Side-chain substitutions in a minibinder against an AsnC family protein

The target was an AsnC family protein from Pseudomonadota, possibly a single domain of it: MRALEESGAIKGYRAQLDPAALSLEFSAIVFVTLREGDRSAVEAFETAVAEVPNVIQAQRLFGDPDYILHVVVRDLAAFQRIYDARLSSLPGVQRLTSTLVMKSVVEDRTLPL

The starting minibinder was: HRVVVSATFSGGNEDFEDMMEDFFERLRRAFEDGNDDVQLVFTFDNDVGEEDKRRFWRLLEDFYDEYFQ

Predicted complex (target, then binder):
């Protein structure tokens, strides 16, 4: 009965997210073009991209490019590492087009809680 | 509005060095002209060699350190 008291009785744990403490101040948009658009190729790519941890969003597009990825990392060197280690080796990729976010426009001092 | 500096790099790399130098020269010039919004876009086809990409990444890191430090 009292098991929840020590963890459950505390109401309102409130985490204020500090962007610097998260160290995720660098992002890129990556467009992916697959060599083949058949179901097998699509499934292989989607399974693999779901395993890439810094890809916080991946959306399938109609046409070319086939996907848009939102990648968030600590810095440019980290982006290079994940690009070389994970993105370049995703199955079926013909081409990657990257654009880097030069500045974050939304740096709300009041992070969503 | 926005100034877009973009380049597409393909395998066969005979022109890769020249394209890379041109890309970074255009990028630096866009910043020197005082533009408020410069978008950097680069594309690698799957046949671009790893050494060429590594050189690109080094130049990009140098640019970033110089301008955004």
């Amino acid at each position: 009965m009292r098991a929840l008291e020590e963890s459950g009785a505390i109401k309102g744990y409130r985490a204020q997210l500090d962007p610097a403490a998260l160290s995720l101040e660098f992002s890129a948009i990556v467009f992916v073009t697959l060599r083949e658009g058949d179901r097998s190729a699509v499934e292989a790519f989607e399974t693999a991209v779901a395993e890439v941890p810094n890809v916080i969003q991946a959306q399938r597009l109609f046409g070319d490019p086939d996907y848009i990825l939102h990648v968030v990392v600590r810095d440019l060197a980290a982006f290079q590492r994940i690009y070389d280690a994970r993105l370049s080796s995703l199955p079926g990729v013909q081409r990657l087009t990257s654009t880097l976010v030069m500045k974050s426009v939304v740096e709300d001092r009041t992070l969503p809680l | 509005h926005r100034v877009v500096v973009s380049a597409t790099f393909s395998g066969g790399n005979e022109d890769f060095e020249d394209m890379m130098e041109d890309f970074f020269e255009r990028l630096r010039r866009a910043f020197e002209d005082g533009n408020d919004d410069v978008q950097l876009v680069f594309t690698f086809d799957n046949d671009v060699g790893e050494e060429d990409k590594r050189r690109f990444w080094r130049l990009l890191e140098d640019f970033y350190d110089e301008y955004f430090q």

All structures and outcomes described here were computed predictions and have not been tested by experiment.

The first mutant carried L40M. Binder L40, on the second strand, lay against target L100 and made a backbone hydrogen bond to target T99. The substitution was predicted to preserve affinity, and the starting design remained the baseline. Methionine kept both interactions, suggesting that either flexible hydrophobic side chain could serve here.

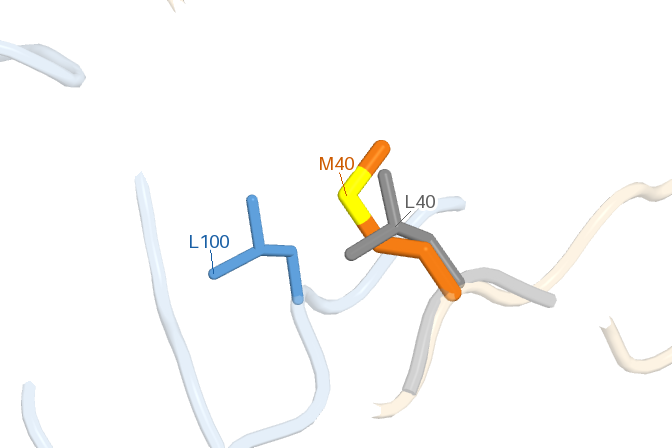
L40M beside target L100, with the old side chain in gray, the new one in orange and target residues in blue. These views use one predicted model apiece and draw its polar contacts as dashes; the text counts only contacts that most of the models share.

W57L replaced a tryptophan on the binder's second helix that rested on target F79, Q80 and Y83. Against the baseline, the mutant was predicted to bind more weakly, and it was dropped. It could not be placed reliably on the target. Leucine was probably too small to cover the surface spanned by the indole ring.

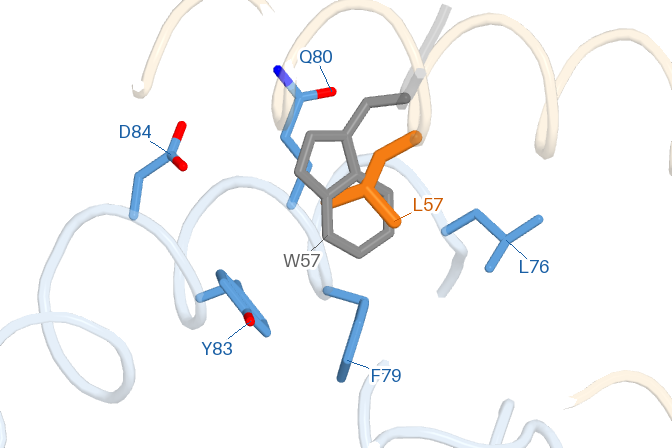
W57L with target L76, F79, Q80, Y83 and D84.

F42W altered a binder strand residue that touched target S98 and paired with its backbone. With this substitution the target was expected to be held more tightly, and the mutant became the baseline. Tryptophan retained the S98 interactions and also reached target F79 and L100. The larger ring apparently covered hydrophobic surface that phenylalanine had left unused.

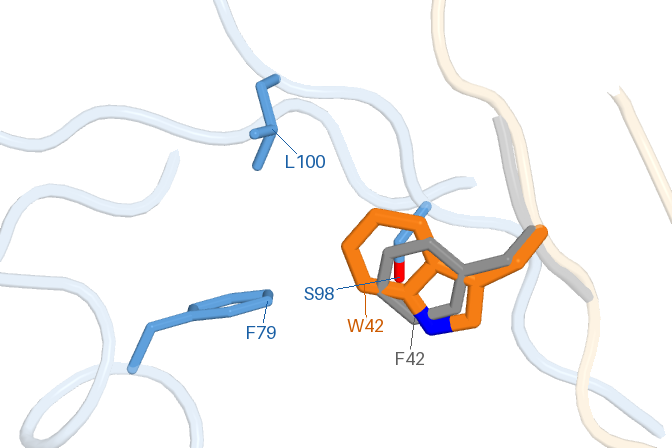
F42W with target F79, S98 and L100.

Next came D45E/K53R. Binder D45 formed a salt bridge with target R95, while K53, on the second helix, only grazed target D84 and S88. The mutant engaged the target more tightly than the baseline in the prediction, and both substitutions were kept. E45 lay against R95 and hydrogen-bonded to target Q94, while R53 rested on target Y83 and formed a salt bridge with D84. Binder W57 also gained a hydrogen bond to D84, binder E50 no longer sat near that like charge, and binder Y64 lost contact with target L100. Longer reach may have helped at either position, but this mutant could not separate them.

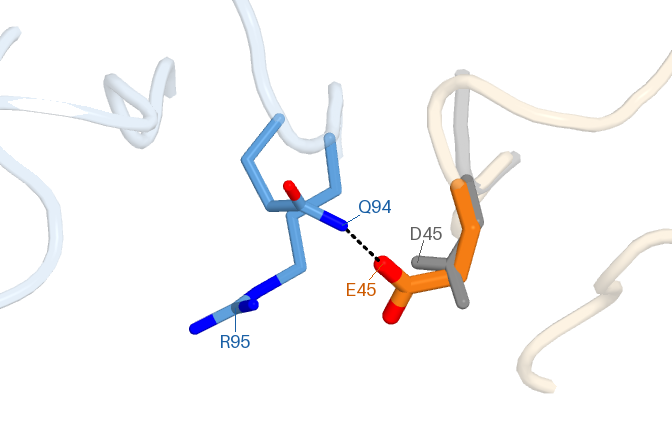
D45E with target Q94 and R95.

V41A/W42F changed adjacent binder strand residues. V41 lightly brushed target T97, S98 and T99, and W42 contacted F79, S98 and L100. The mutant was computed to underperform the baseline by a wide margin and was discarded. F42 retained only the S98 interactions and A41 stayed peripheral, while binder D37 and Y64 picked up contacts with target M102 and L100, respectively. Losing the tryptophan probably mattered, given its earlier benefit, though alanine may also have weakened the strand.

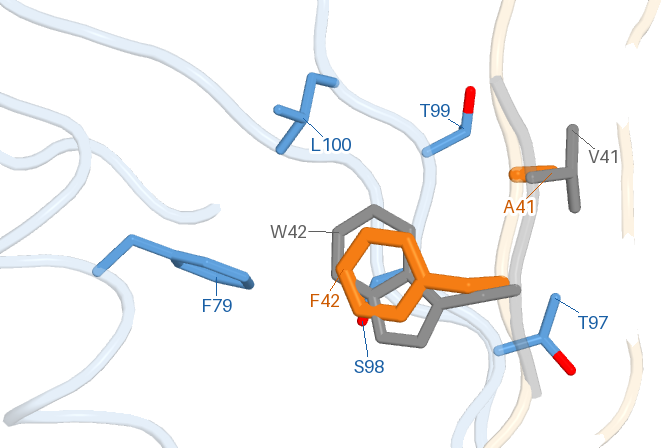
W42F/V41A with target F79, T97, S98, T99 and L100.

In T43E/E45D, binder T43 had touched target R95 and T97 and hydrogen-bonded to the latter, while E45 had contacted Q94 and R95. The modelled mutant associated far less readily than the baseline and was not kept. E43 preserved the threonine's contacts, and both new acids formed salt bridges with R95, but the hydrogen bond from position 45 to Q94 disappeared. Crowding carboxylates around one arginine, or losing a strand-favoring threonine, may have outweighed the charge pairing.

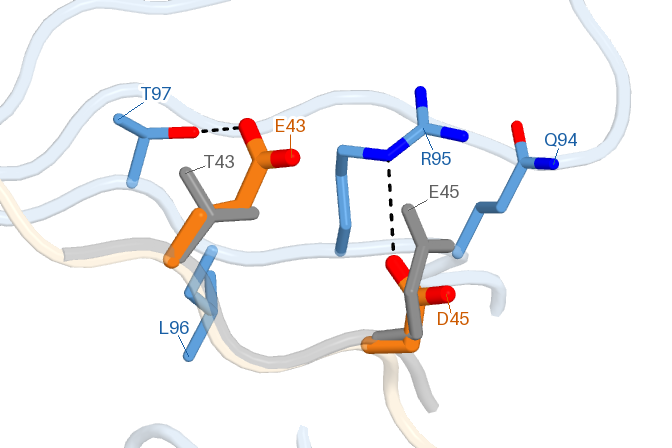
T43E/E45D with target Q94, R95, L96 and T97.

D37E/F44W/L60P spanned the binder's second strand and second helix. D37 scarcely reached target M102, F44 lay on Y83 and paired with the L96 backbone, and L60 touched L76. The combination was predicted to lower affinity sharply and was set aside. No dependable binding arrangement emerged. Proline could have disrupted the helix and tryptophan could have crowded Y83, but their effects were not separable.

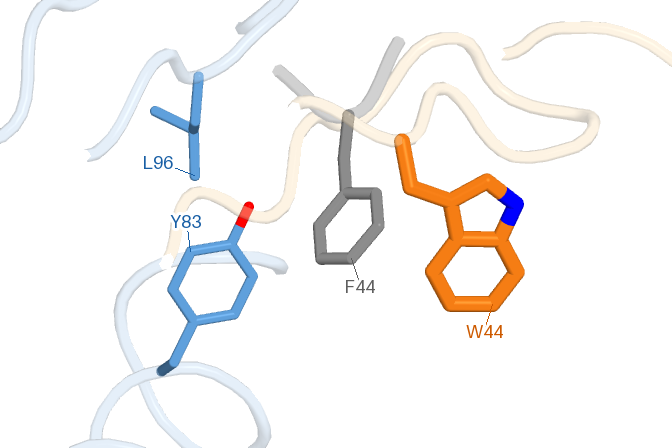
F44W with target Y83 and L96, the mutant laid onto the baseline's pose.

F44Y/R53K changed binder residues that both rested on target Y83, with R53 also bridging to D84. Compared with the baseline, predicted binding was much weaker, and the mutant was dropped. Y44 kept the phenylalanine's contacts, but K53 lost its hold on Y83 and its salt bridge. Binder E50 again lay near D84. Binder L40 lost target L100 while Y64 regained it, and binder E45 and N46 loosened their contacts with target Q94. Lysine probably could not replace arginine's flat, charged end, and the added hydroxyl at 44 may have carried its own cost.

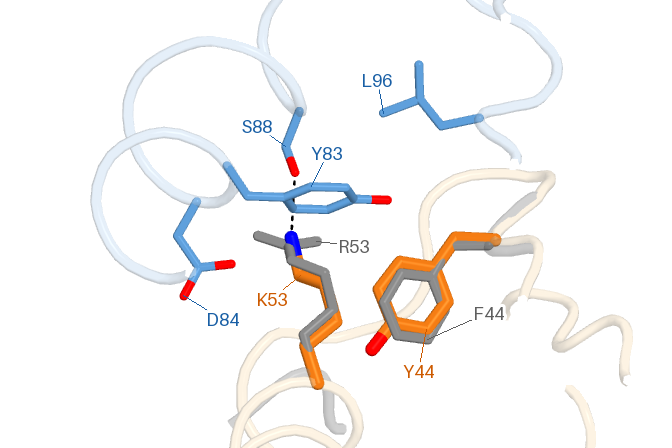
F44Y/R53K with target Y83, D84, S88 and L96.

L60Y replaced the binder's helical leucine that lay against target L76. The target was expected to be held far more weakly, so leucine stayed. Tyrosine still touched L76, and the contacts alone did not explain the loss. A bulky ring with a polar tip may have fitted poorly in a space suited to leucine.

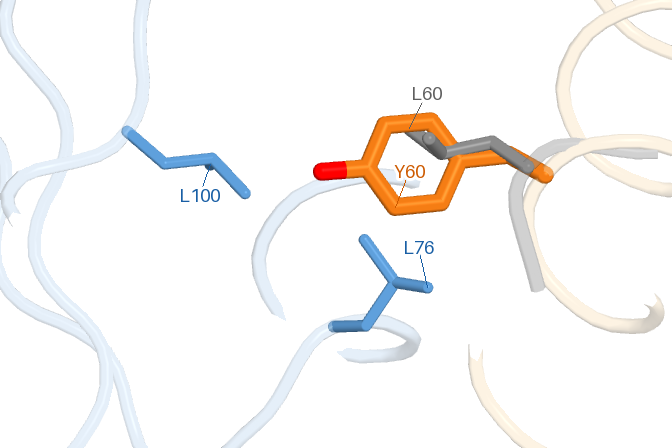
L60Y with target L76 and L100.

The next mutant was V38T/W57R/L60N. Binder V38 only skirted target M102, W57 covered F79, Q80, Y83 and D84, and L60 touched L76. In the model it engaged the target far less tightly than the baseline, and it was discarded. Its position on the target was uncertain. Putting polar groups against the hydrophobic face of the target helix was a plausible cause, though no single substitution could be blamed.

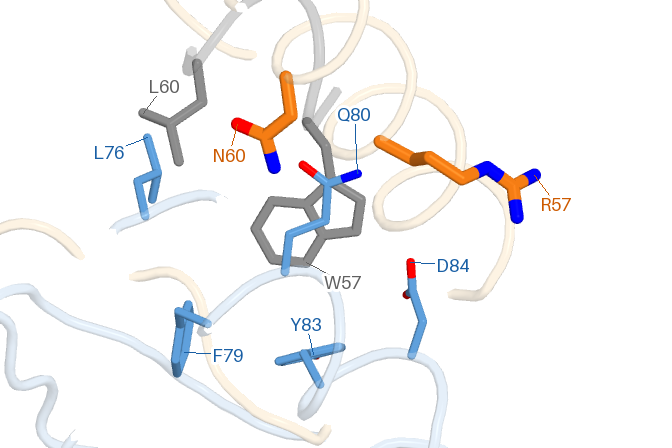
W57R/L60N with target L76, F79, Q80, Y83 and D84, the mutant laid onto the baseline's pose.

E45D was then made alone, shortening the binder residue that lay along target R95 and hydrogen-bonded to Q94. This mutant was predicted to underperform the baseline, and glutamate was retained. Aspartate exchanged those contacts for a salt bridge with R95, so the longer side chain seemed to matter more than the ion pair. The loss was smaller than with T43E/E45D, implying that T43E had added a penalty there.

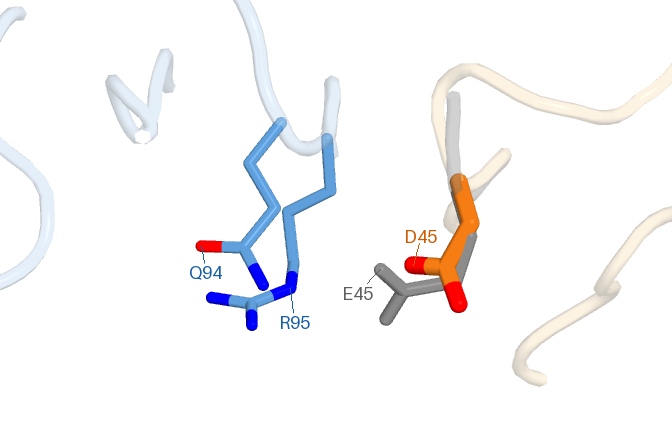
E45D with target Q94 and R95.

E21D lay on the binder's first helix, where E21 had no persistent contact with the target. The modelled mutant associated about as readily as the baseline, which stood unchanged. Aspartate likewise made no lasting contact, consistent with a conservative change outside the interface.

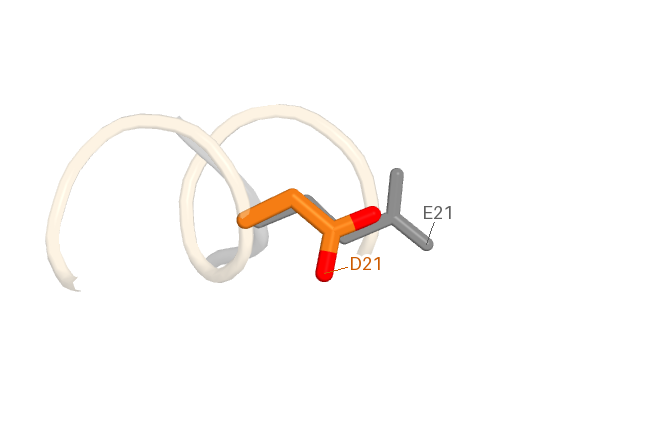
E21D, with no target residue close enough to be drawn.

E51A removed a charge from the binder's second helix, at a position with no stable target contact. It was predicted to leave affinity about the same and was not carried forward. Alanine also stayed clear of the target and presumably suited the helix well enough.

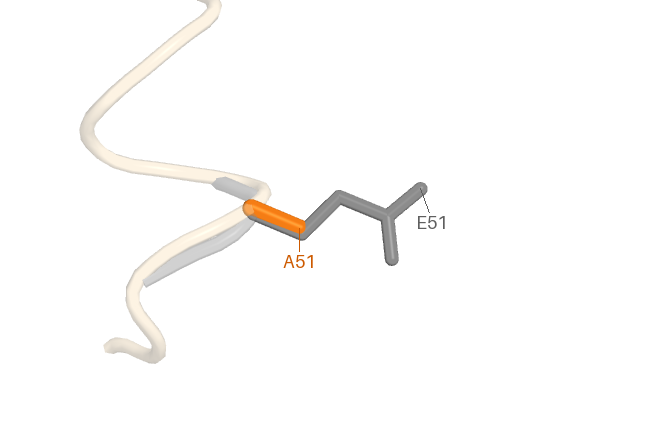
E51A, with no target residue close enough to be drawn.

D18A/N46A/E61R touched three parts of the binder. D18, on the first helix, had no regular target contact. N46, in the loop after the second strand, lay against target Q94 and paired with its backbone, and E61, on the second helix, grazed L76 and Q80. Relative to the baseline, predicted binding was tighter, and this mutant became the new baseline. A18 remained uninvolved, A46 kept the Q94 interactions, and R61 lay on L76 and hydrogen-bonded to Q80. Binder E45 lost its hydrogen bond to Q94, and E50 again approached target D84. Arginine's long aliphatic stem and polar end offered the most visible explanation, but its contribution was not isolated.

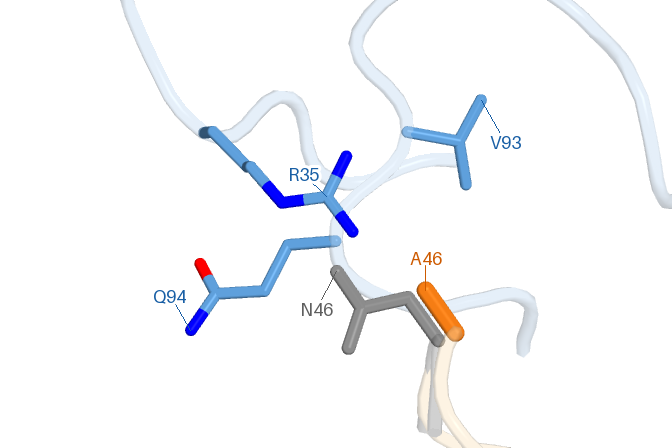
N46A with target R35, V93 and Q94.

In V41I/R54Q, binder V41 had made only glancing contact with target T97, S98 and T99, and helical R54 had no steady partner. With these substitutions the target was expected to be held about equally tightly, and neither was adopted. I41 remained marginal, Q54 hydrogen-bonded to target Q80 and D84, and binder E50 was no longer close to D84. The new hydrogen bonds may have done little more than replace bonds to water.

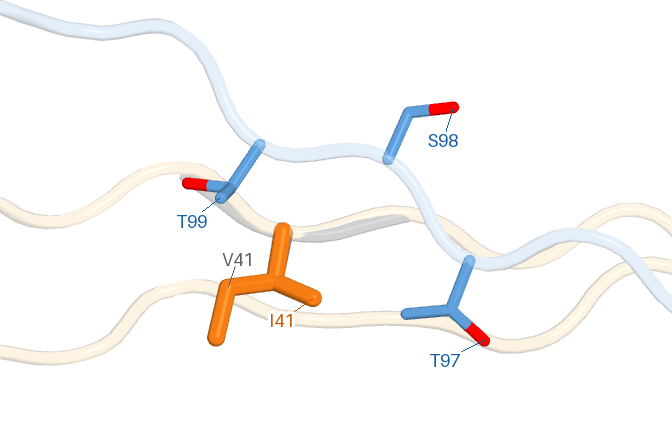
V41I with target T97, S98 and T99.

T43D/F44R/E50K altered binder T43, which contacted target R95 and T97, F44, which rested on Y83, and E50, which sat near the like-charged D84. The mutant engaged the target much less tightly than the baseline in the prediction and was dropped. D43 kept the threonine's contacts, while K50 found no lasting partner. R44 still touched Y83 and added a salt bridge to D84 and a hydrogen bond to target S88. Binder W42 gained a hydrogen bond to Y83, but R53 no longer rested on that ring, nor A46 on Q94. The added polar contacts may not have repaid the loss of an aromatic side chain at 44 or of threonine at 43.

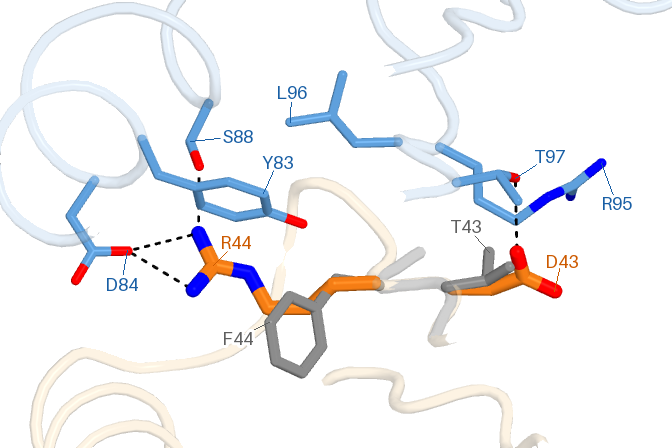
F44R/T43D with target Y83, D84, S88, R95, L96 and T97.

V41I/L60P/F68Y changed binder V41 at the margin of the target strand, L60 against target L76, and F68, which had no consistent target contact. The mutant was computed to fall far short of the baseline and was not kept. The binder shifted on the target, P60 hardly reached L76, and binder L40 and R61 lost L100 and L76, respectively. Binder E50 also left the vicinity of D84, while I41 and Y68 gained nothing. Because V41I had been tolerated alongside R54Q, distortion of the helix by proline was the likeliest cause, although F68Y was never made alone.

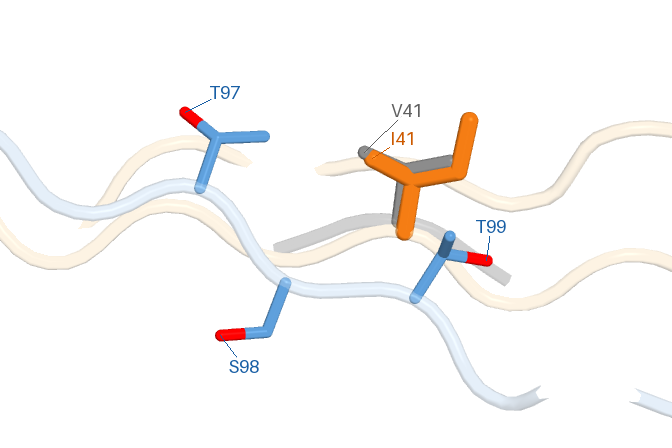
V41I with target T97, S98 and T99.

The best design carried D18A/F42W/D45E/N46A/K53R/E61R. It had a confidently modelled interface and was predicted to bind far better than the starting design. Its sequence was: HRVVVSATFSGGNEDFEAMMEDFFERLRRAFEDGNDDVQLVWTFEADVGEEDRRRFWRLLRDFYDEYFQ

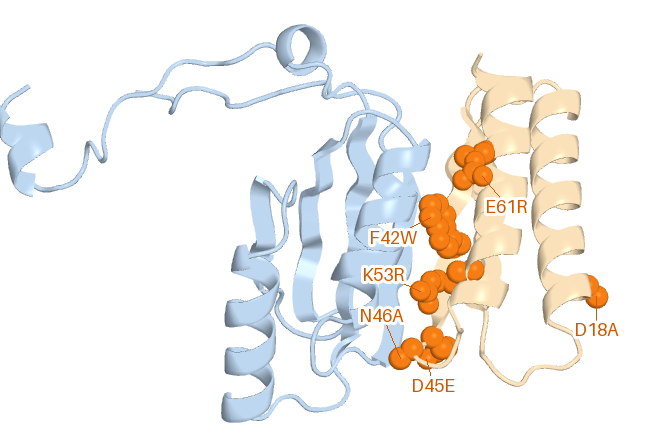
The final complex, with the target in pale blue, the binder in pale orange and side chains differing from the start as orange spheres.

The predictions favored a binder that paired a strand with the target backbone from Q94 to T99 and laid a helix across target L76, F79, Q80 and Y83. On the binder strand, they favored leucine or methionine at 40, tryptophan at 42 to reach F79 and L100, and glutamate over aspartate at 45. The best design also kept threonine at 43 and phenylalanine at 44, though replacements there were examined only in combinations. Alanine sufficed for the backbone pairing at 46.

On the binder helix, the predictions favored tryptophan at 57 and leucine at 60, with Y64 lying on target F26, L76 and L100. Arginines at 53 and 61 combined nonpolar contact with polar bonds to target D84 and Q80, although each arrived with other substitutions. The changes to avoid were shrinking either tryptophan, putting tyrosine or proline at 60, and, less certainly, placing acids at 43 or polar groups at the hydrophobic contacts. Extra salt bridges and hydrogen bonds did not by themselves ensure tighter predicted binding.